# Reading a nanobody interface on RNA polymerase subunit H

The target, DNA-directed RNA polymerase subunit H: MHVLQPKHVKLKEDEAVKLLEKYNIIKEQLPRIKTSDPAIADLGIKKGDVIKILRKDEAGSEKEYFRVIV

The starting nanobody: QVQLVESGGGLVRPGGSLRLSCAASGSISGMRYVGWYRQAPGKQRELVARISRGDKLEYADSVKGRFTISRDNAKNAVYLQMNSLKPEDTAVYYCNALQLTYDFILYWGQGTQVTVSS

Structure prediction before any mutation:
Amino acid sequence: MHVLQPKHVKLKEDEAVKLLEKYNIIKEQLPRIKTSDPAIADLGIKKGDVIKILRKDEAGSEKEYFRVIV
Amino acid sequence: QVQLVESGGGLVRPGGSLRLSCAASGSISGMRYVGWYRQAPGKQRELVARISRGDKLEYADSVKGRFTISRDNAKNAVYLQMNSLKPEDTAVYYCNALQLTYDFILYWGQGTQVTVSS
């Protein structure tokens, strides 16, 4: 049932640090998402948190989107 | 959006060679990274090789000198030439691309099995 719906997951601080190091990027390079966005508005998030959005297609390929809270 | 599809996996004897191909449904020329990861049963997915935009290549230590990554931007394809294969190279190999332009998106293919066995 969740195959076609994106999942929003807040990364733990250490997970966010590891992500940035793995791809040689800094938080400033992540697209931003506002705390008022309905998809994440009630998740207990704060500025600077990194959100992962997971989408799988019907062929089994997957995409991971990352955003930083502002 | 880009879809990645791997091919070229199979069964090969130790010391043999395989060439993996990854076909992208769209342009990969602007990707921050394109590359290959692998995952053996019970292990974490690990980097095998990747190409940054420009000419910087990275290889896992375990494959240096045996594997060669390349890409053909006109064909939207990424390749992994695997020589001198060892049983330890047995894994599902995943094509991967990182888009970092207007969005941060990691694309993963569904994987192709490589089995190195006598």

The site combined a helical patch around target K22 and Y23 with a strand running through target E62 to R67. The nanobody's CDR3 lay along that strand, with F104, L106 and framework W108 making backbone hydrogen bonds to it, while CDR1 and CDR2 met the helix.

Residues are numbered sequentially along each chain, without an antibody numbering scheme, and all mutations are in the nanobody. Every structure and binding outcome here was computed, not measured.

## The aromatic contacts

The first variant paired Y33I in CDR1 with Y107H in CDR3, and predicted binding was reduced. Y33 had rested on target Y23 and hydrogen-bonded to target N24, while Y107 lay against target K63. Isoleucine cannot make that side-chain hydrogen bond and histidine offers a smaller ring, but no reliable pose emerged to show which mattered.

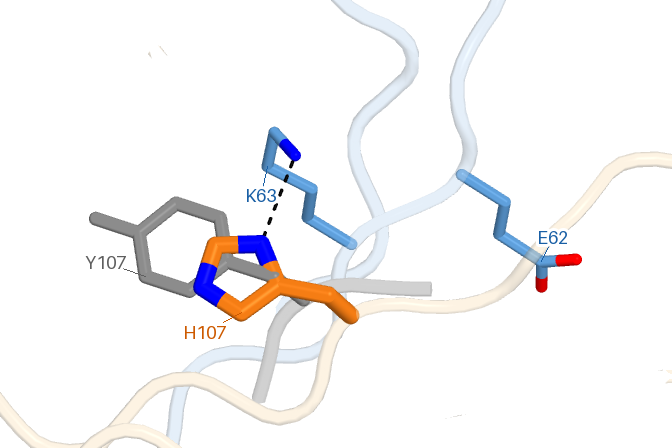
Y107H near target E62 and K63, with the old side chain gray, the new one orange and target residues blue. Throughout, dashed lines are the polar contacts of just the one model drawn; only those that persist from model to model count as bonds in the text.

F104Y, alone in CDR3, was predicted to destabilize the complex severely. F104 had nestled among target I25, L30 and F66. The variant could not be placed with confidence, but a hydroxyl would plausibly be hard to accommodate among such oily neighbors.

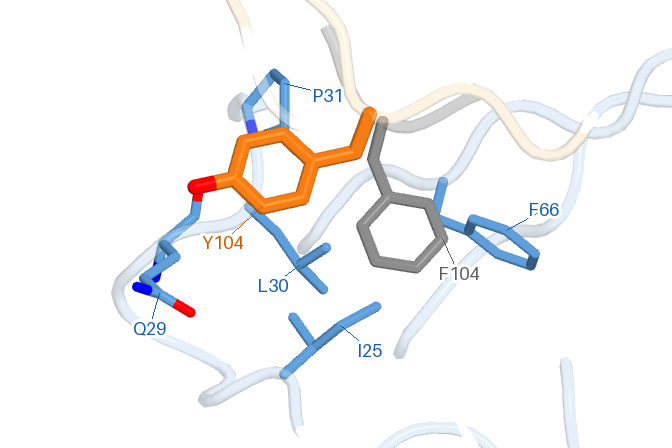
F104Y beside target I25, L30 and F66.

F104S also underperformed badly in silico. Serine could in principle keep the backbone hydrogen bond to target F66, but it would leave most of the ring's space empty. Although its binding mode was unresolved, the loss suggests that side-chain packing matters here.

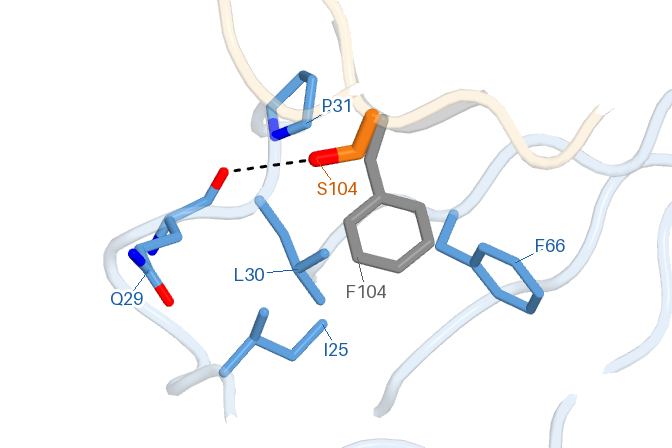
F104S with target I25, L30 and F66.

## Where CDR3 meets target Y23 and F66

The CDR3 pair L100F and L106Q was expected to give a much weaker binder. L100 had only grazed target I25 and Q29, whereas L106 sat against target Y23 and F66 and made a backbone hydrogen bond to target E64. A polar amide between those rings is a likely cost, though the pose was uncertain and L100F may have contributed.

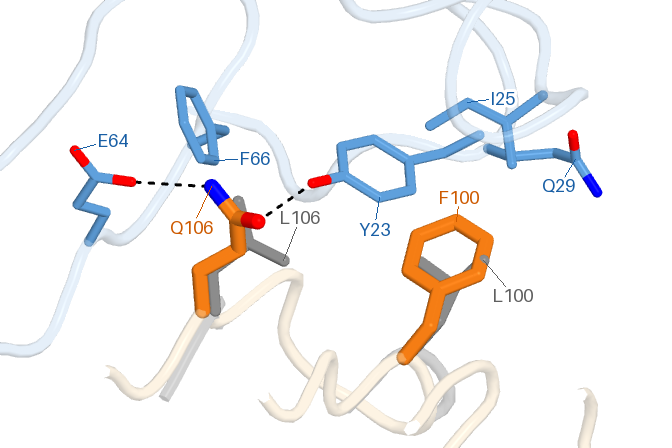
L106Q and L100F among target Y23, I25, Q29 and F66.

With L98N and L106D, predicted binding fell sharply. Both CDR3 leucines had leaned on target Y23, and both became polar. No dependable structure resulted, but aspartate would also bring a negative charge near target E64.

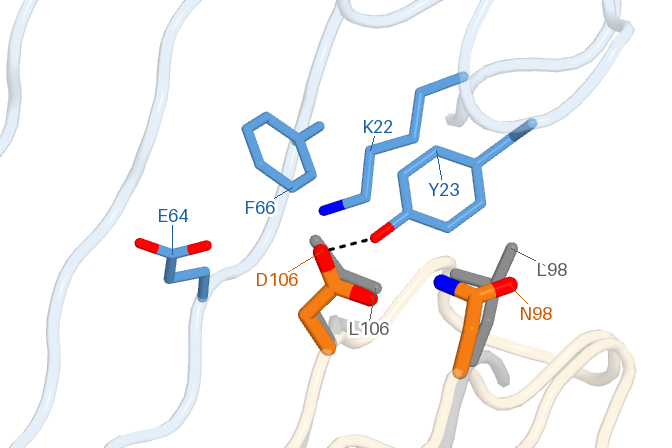
L106D and L98N near target Y23, E64 and F66.

L106F by itself was predicted to be strongly destabilizing. Phenylalanine preserved the hydrophobic character of the contact with target Y23 and F66, yet no convincing pose was found. The position therefore seems to select for shape as well as greasiness.

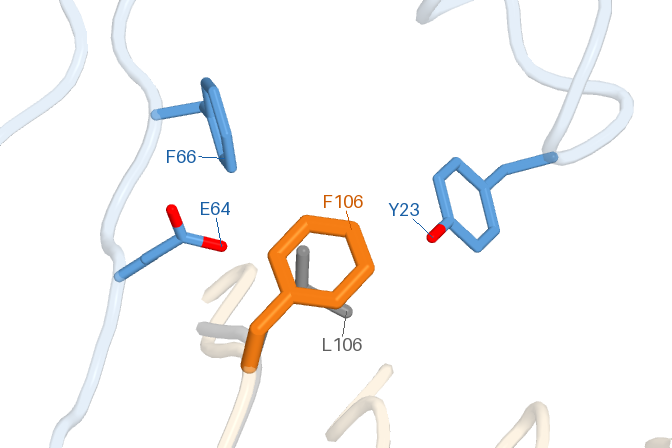
L106F beside target Y23, E64 and F66.

Combining L100H with L106N reduced predicted binding. Polar groups replaced both the glancing contact with target I25 and Q29 and the leucine against target Y23 and F66. Lost hydrophobic packing could explain this, although the new contacts could not be established.

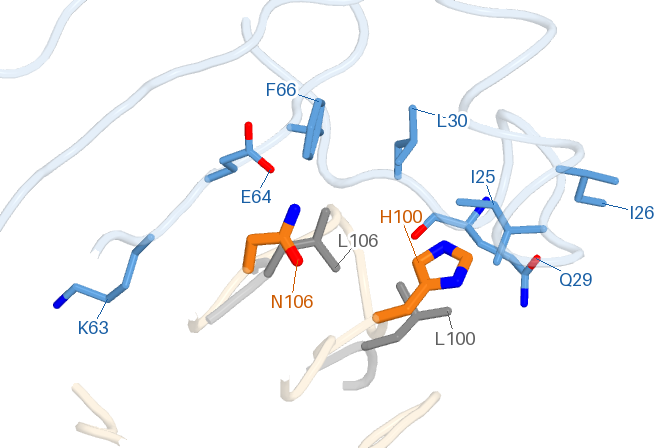
L106N and L100H, laid onto the earlier design's pose, near target I25, Q29, E64 and F66.

R50W in CDR2, together with L106V, was expected to make a far weaker binder. R50 had donated a hydrogen bond to the backbone of target K22, which a rigid tryptophan might not reach. Valine might likewise fall short of target Y23 and F66, but an unsettled pose left both ideas untested.

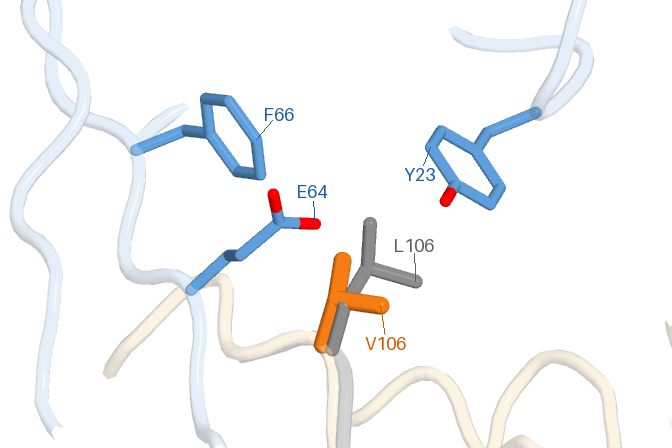
L106V with target Y23, E64 and F66.

Next came S29A in CDR1 and L98V in CDR3, which outperformed the starting design in silico. Position 29 had no consistent target contact before or after, and V98 still rested on target Y23. Elsewhere, nanobody R32 gained a hydrogen bond to the backbone of target Y23, and F104 extended its packing to target L19 and Y23. A smaller residue at 98 may have let the surfaces settle together, though neither mutation was tested alone. Both were carried forward in the best design so far.

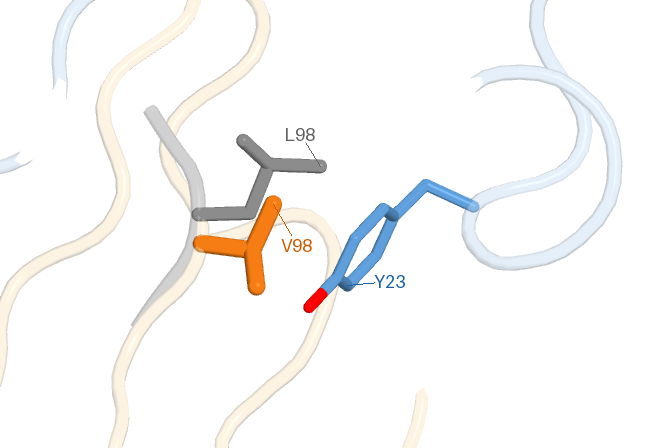
L98V against target Y23.

## Along the target strand

On that new background, I105L with L106A greatly reduced predicted binding. I105 had lain on target Y65, and L106 on target Y23, E64 and F66. The variant's placement was unclear, but alanine would remove most of that second contact, and leucine lacks the beta branching that suits isoleucine to strands.

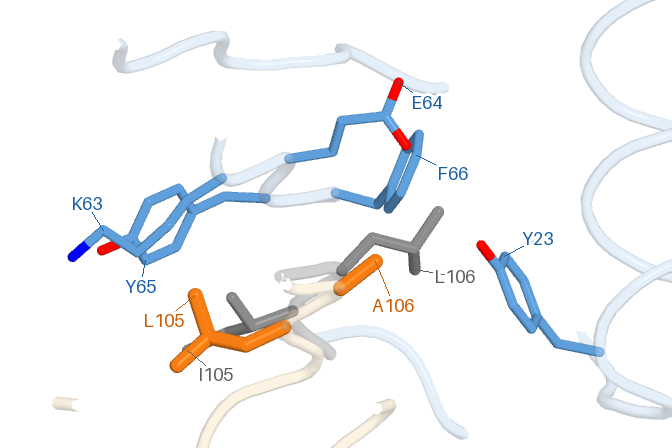
L106A and I105L near target Y23, E64, Y65 and F66.

Y33T and D103H together were predicted to destabilize the complex markedly. They removed the CDR1 ring on target Y23 and the CDR3 carboxylate that formed a salt bridge with target R67. Histidine cannot supply that negative charge, though without a trustworthy pose either change could be responsible.

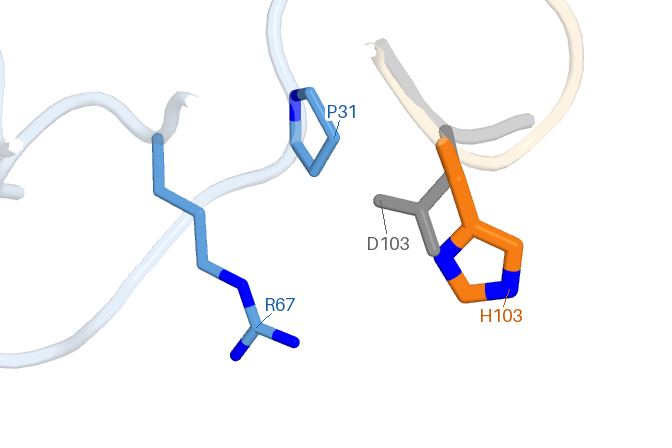
D103H near target P31 and R67.

The CDR3 trio T101G, Y102N and F104L underperformed the best design so far in silico. Position 101 still made no lasting contact, and 102 still only brushed target P31. L104 kept the backbone hydrogen bond and the packing on target I25, L30 and F66, but no longer reached target L19 or Y23. That shorter reach is a plausible cause, as is added flexibility from glycine.

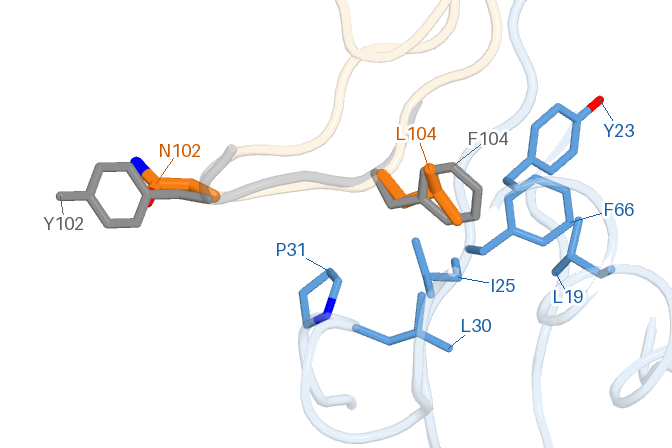
F104L and Y102N among target L19, Y23, I25, L30, P31 and F66.

When F104L was paired with D103E, predicted binding dropped steeply. E103 kept the salt bridge to target R67 and added packing on target P31. L104, however, retained only target L30 and F66 as partners and lost its backbone hydrogen bond, again suggesting that leucine filled this pocket less well.

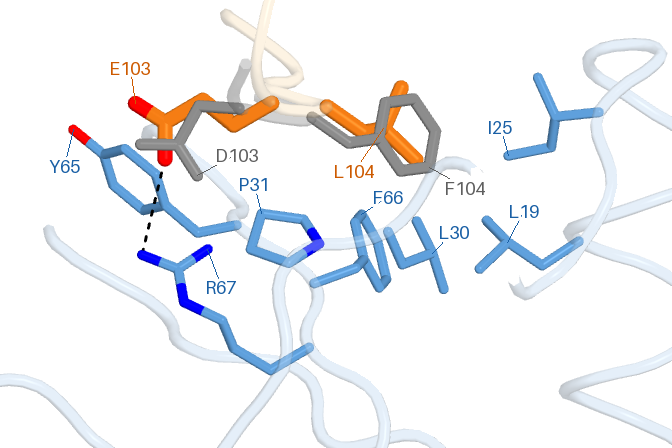
F104L and D103E near target L19, I25, L30, P31, F66 and R67.

Y102N with L106Y was expected to yield a much weaker binder. Y102 had been peripheral, just skimming target P31, while L106 was closely packed against target Y23 and F66. The pose was indeterminate, but a poorly fitting ring at 106 would echo L106F.

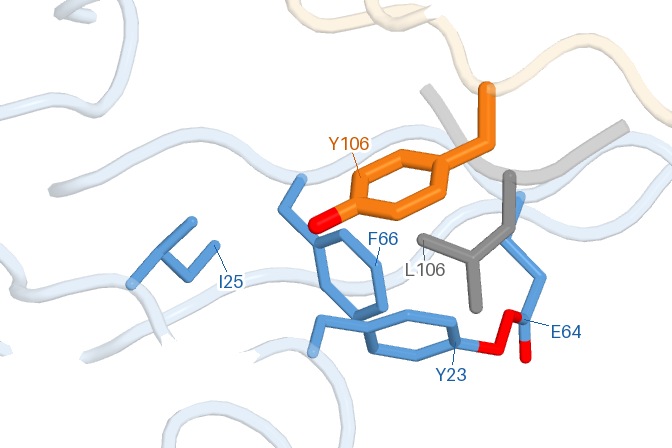
L106Y with target Y23, I25, E64 and F66.

A variant carrying R50K, I105V and Y107E underperformed by a wide margin in silico. It altered the hydrogen-bond donor to target K22, trimmed the side chain on target Y65 and removed the ring on target K63. Glutamate might pair with that lysine, but target E62 and E64 could repel it. No firm pose was available to separate these effects.

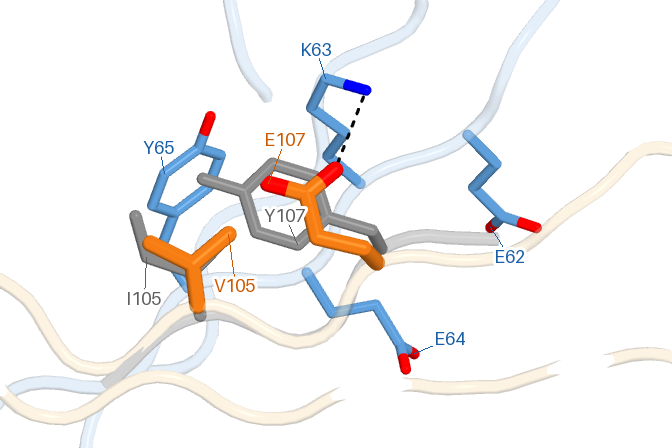
I105V and Y107E along target E62, K63, E64 and Y65.

## CDR1 and the margins of the site

R32K, a single CDR1 mutation, was predicted to stabilize the complex. R32 had hydrogen-bonded to the backbone of target Y23 and N24, whereas K32 lay against target I25. Lysine kept the positive charge, and its slimmer chain may suit this hydrophobic neighbor, although the contacts alone do not show why the trade paid off. This became the best design so far.

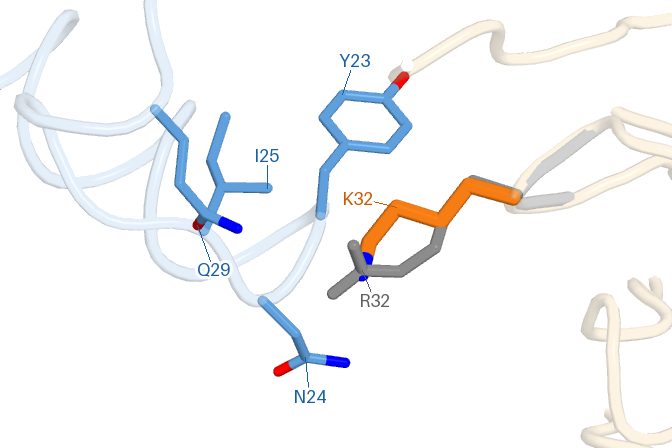
R32K beside target Y23, N24 and I25.

Adding Y33N, Y102W and L106I was expected to give a weaker binder. N33 hardly reached target Y23 and lost the hydrogen bond to target N24, and W102 found no stable partner. I106 kept its backbone hydrogen bond and its packing on target Y23 and F66, but stopped packing on target E64. Nanobody L4 gained a backbone hydrogen bond to target S61, while K32 lost target I25 and both Y37 and R50 lost target K22. The helical side appears to have loosened, perhaps for want of the Y33 ring.

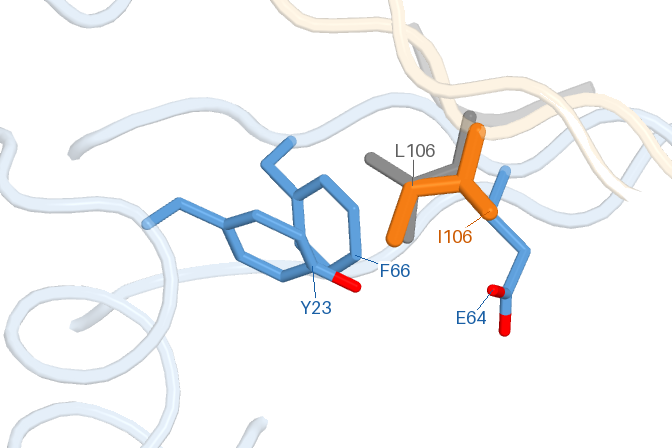
L106I with target Y23, E64 and F66.

With V98T, Y102N and D103E in CDR3, predicted binding improved, and all three were kept. T98, similar in shape to valine, stayed on target Y23, N102 still grazed target P31, and E103 preserved the salt bridge to target R67. Framework Y37 lost its contact with target K22, so the contacts do not explain the gain. Y102N and D103E had both appeared in losing variants, but always alongside a change at 104 or 106.

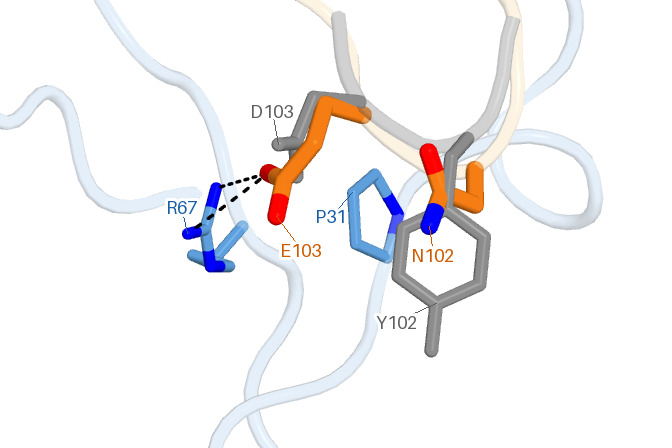
D103E and Y102N near target P31 and R67.

## The whole interface

The best design overall carried S29A, R32K, L98T, Y102N and D103E. It was expected to be a much stronger binder than the start, with moderate confidence in the modelled interface.

Its sequence: QVQLVESGGGLVRPGGSLRLSCAASGSIAGMKYVGWYRQAPGKQRELVARISRGDKLEYADSVKGRFTISRDNAKNAVYLQMNSLKPEDTAVYYCNATQLTNEFILYWGQGTQVTVSS

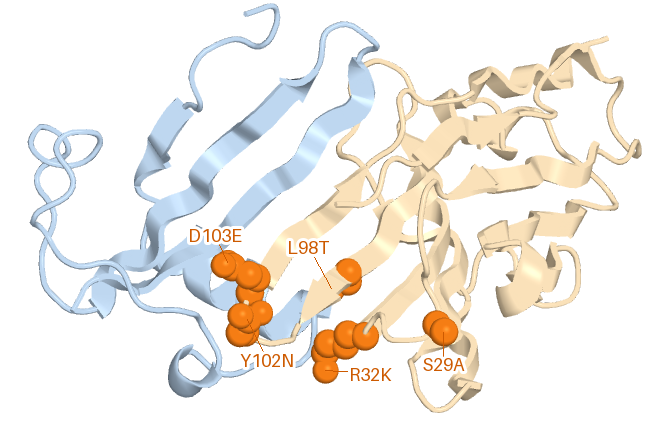
The final complex, with the target pale blue, the nanobody pale orange and side chains that differ from the start as orange spheres.

The predictions favor a CDR3 that pairs with the target strand through backbone hydrogen bonds from 104, 106 and neighboring W108. They favor phenylalanine at 104, among target L19, Y23, I25, L30 and F66, and leucine at 106, against target Y23 and F66. Every variant that changed either residue fared worse, although only F104Y, F104S and L106F were tested alone.

Around that core, the best predictions came with an acidic residue at 103 facing target R67, a compact, beta-branched residue at 98 on target Y23, and lysine at 32. Nanobody Y33, R50, I105 and Y107 also look worth keeping, though they were only ever changed in combination. Positions 29 and 102 made little contact and appear more forgiving.

The changes to avoid, by these predictions, are a hydroxyl or a smaller side chain at 104, and a polar, shortened or aromatic one at 106.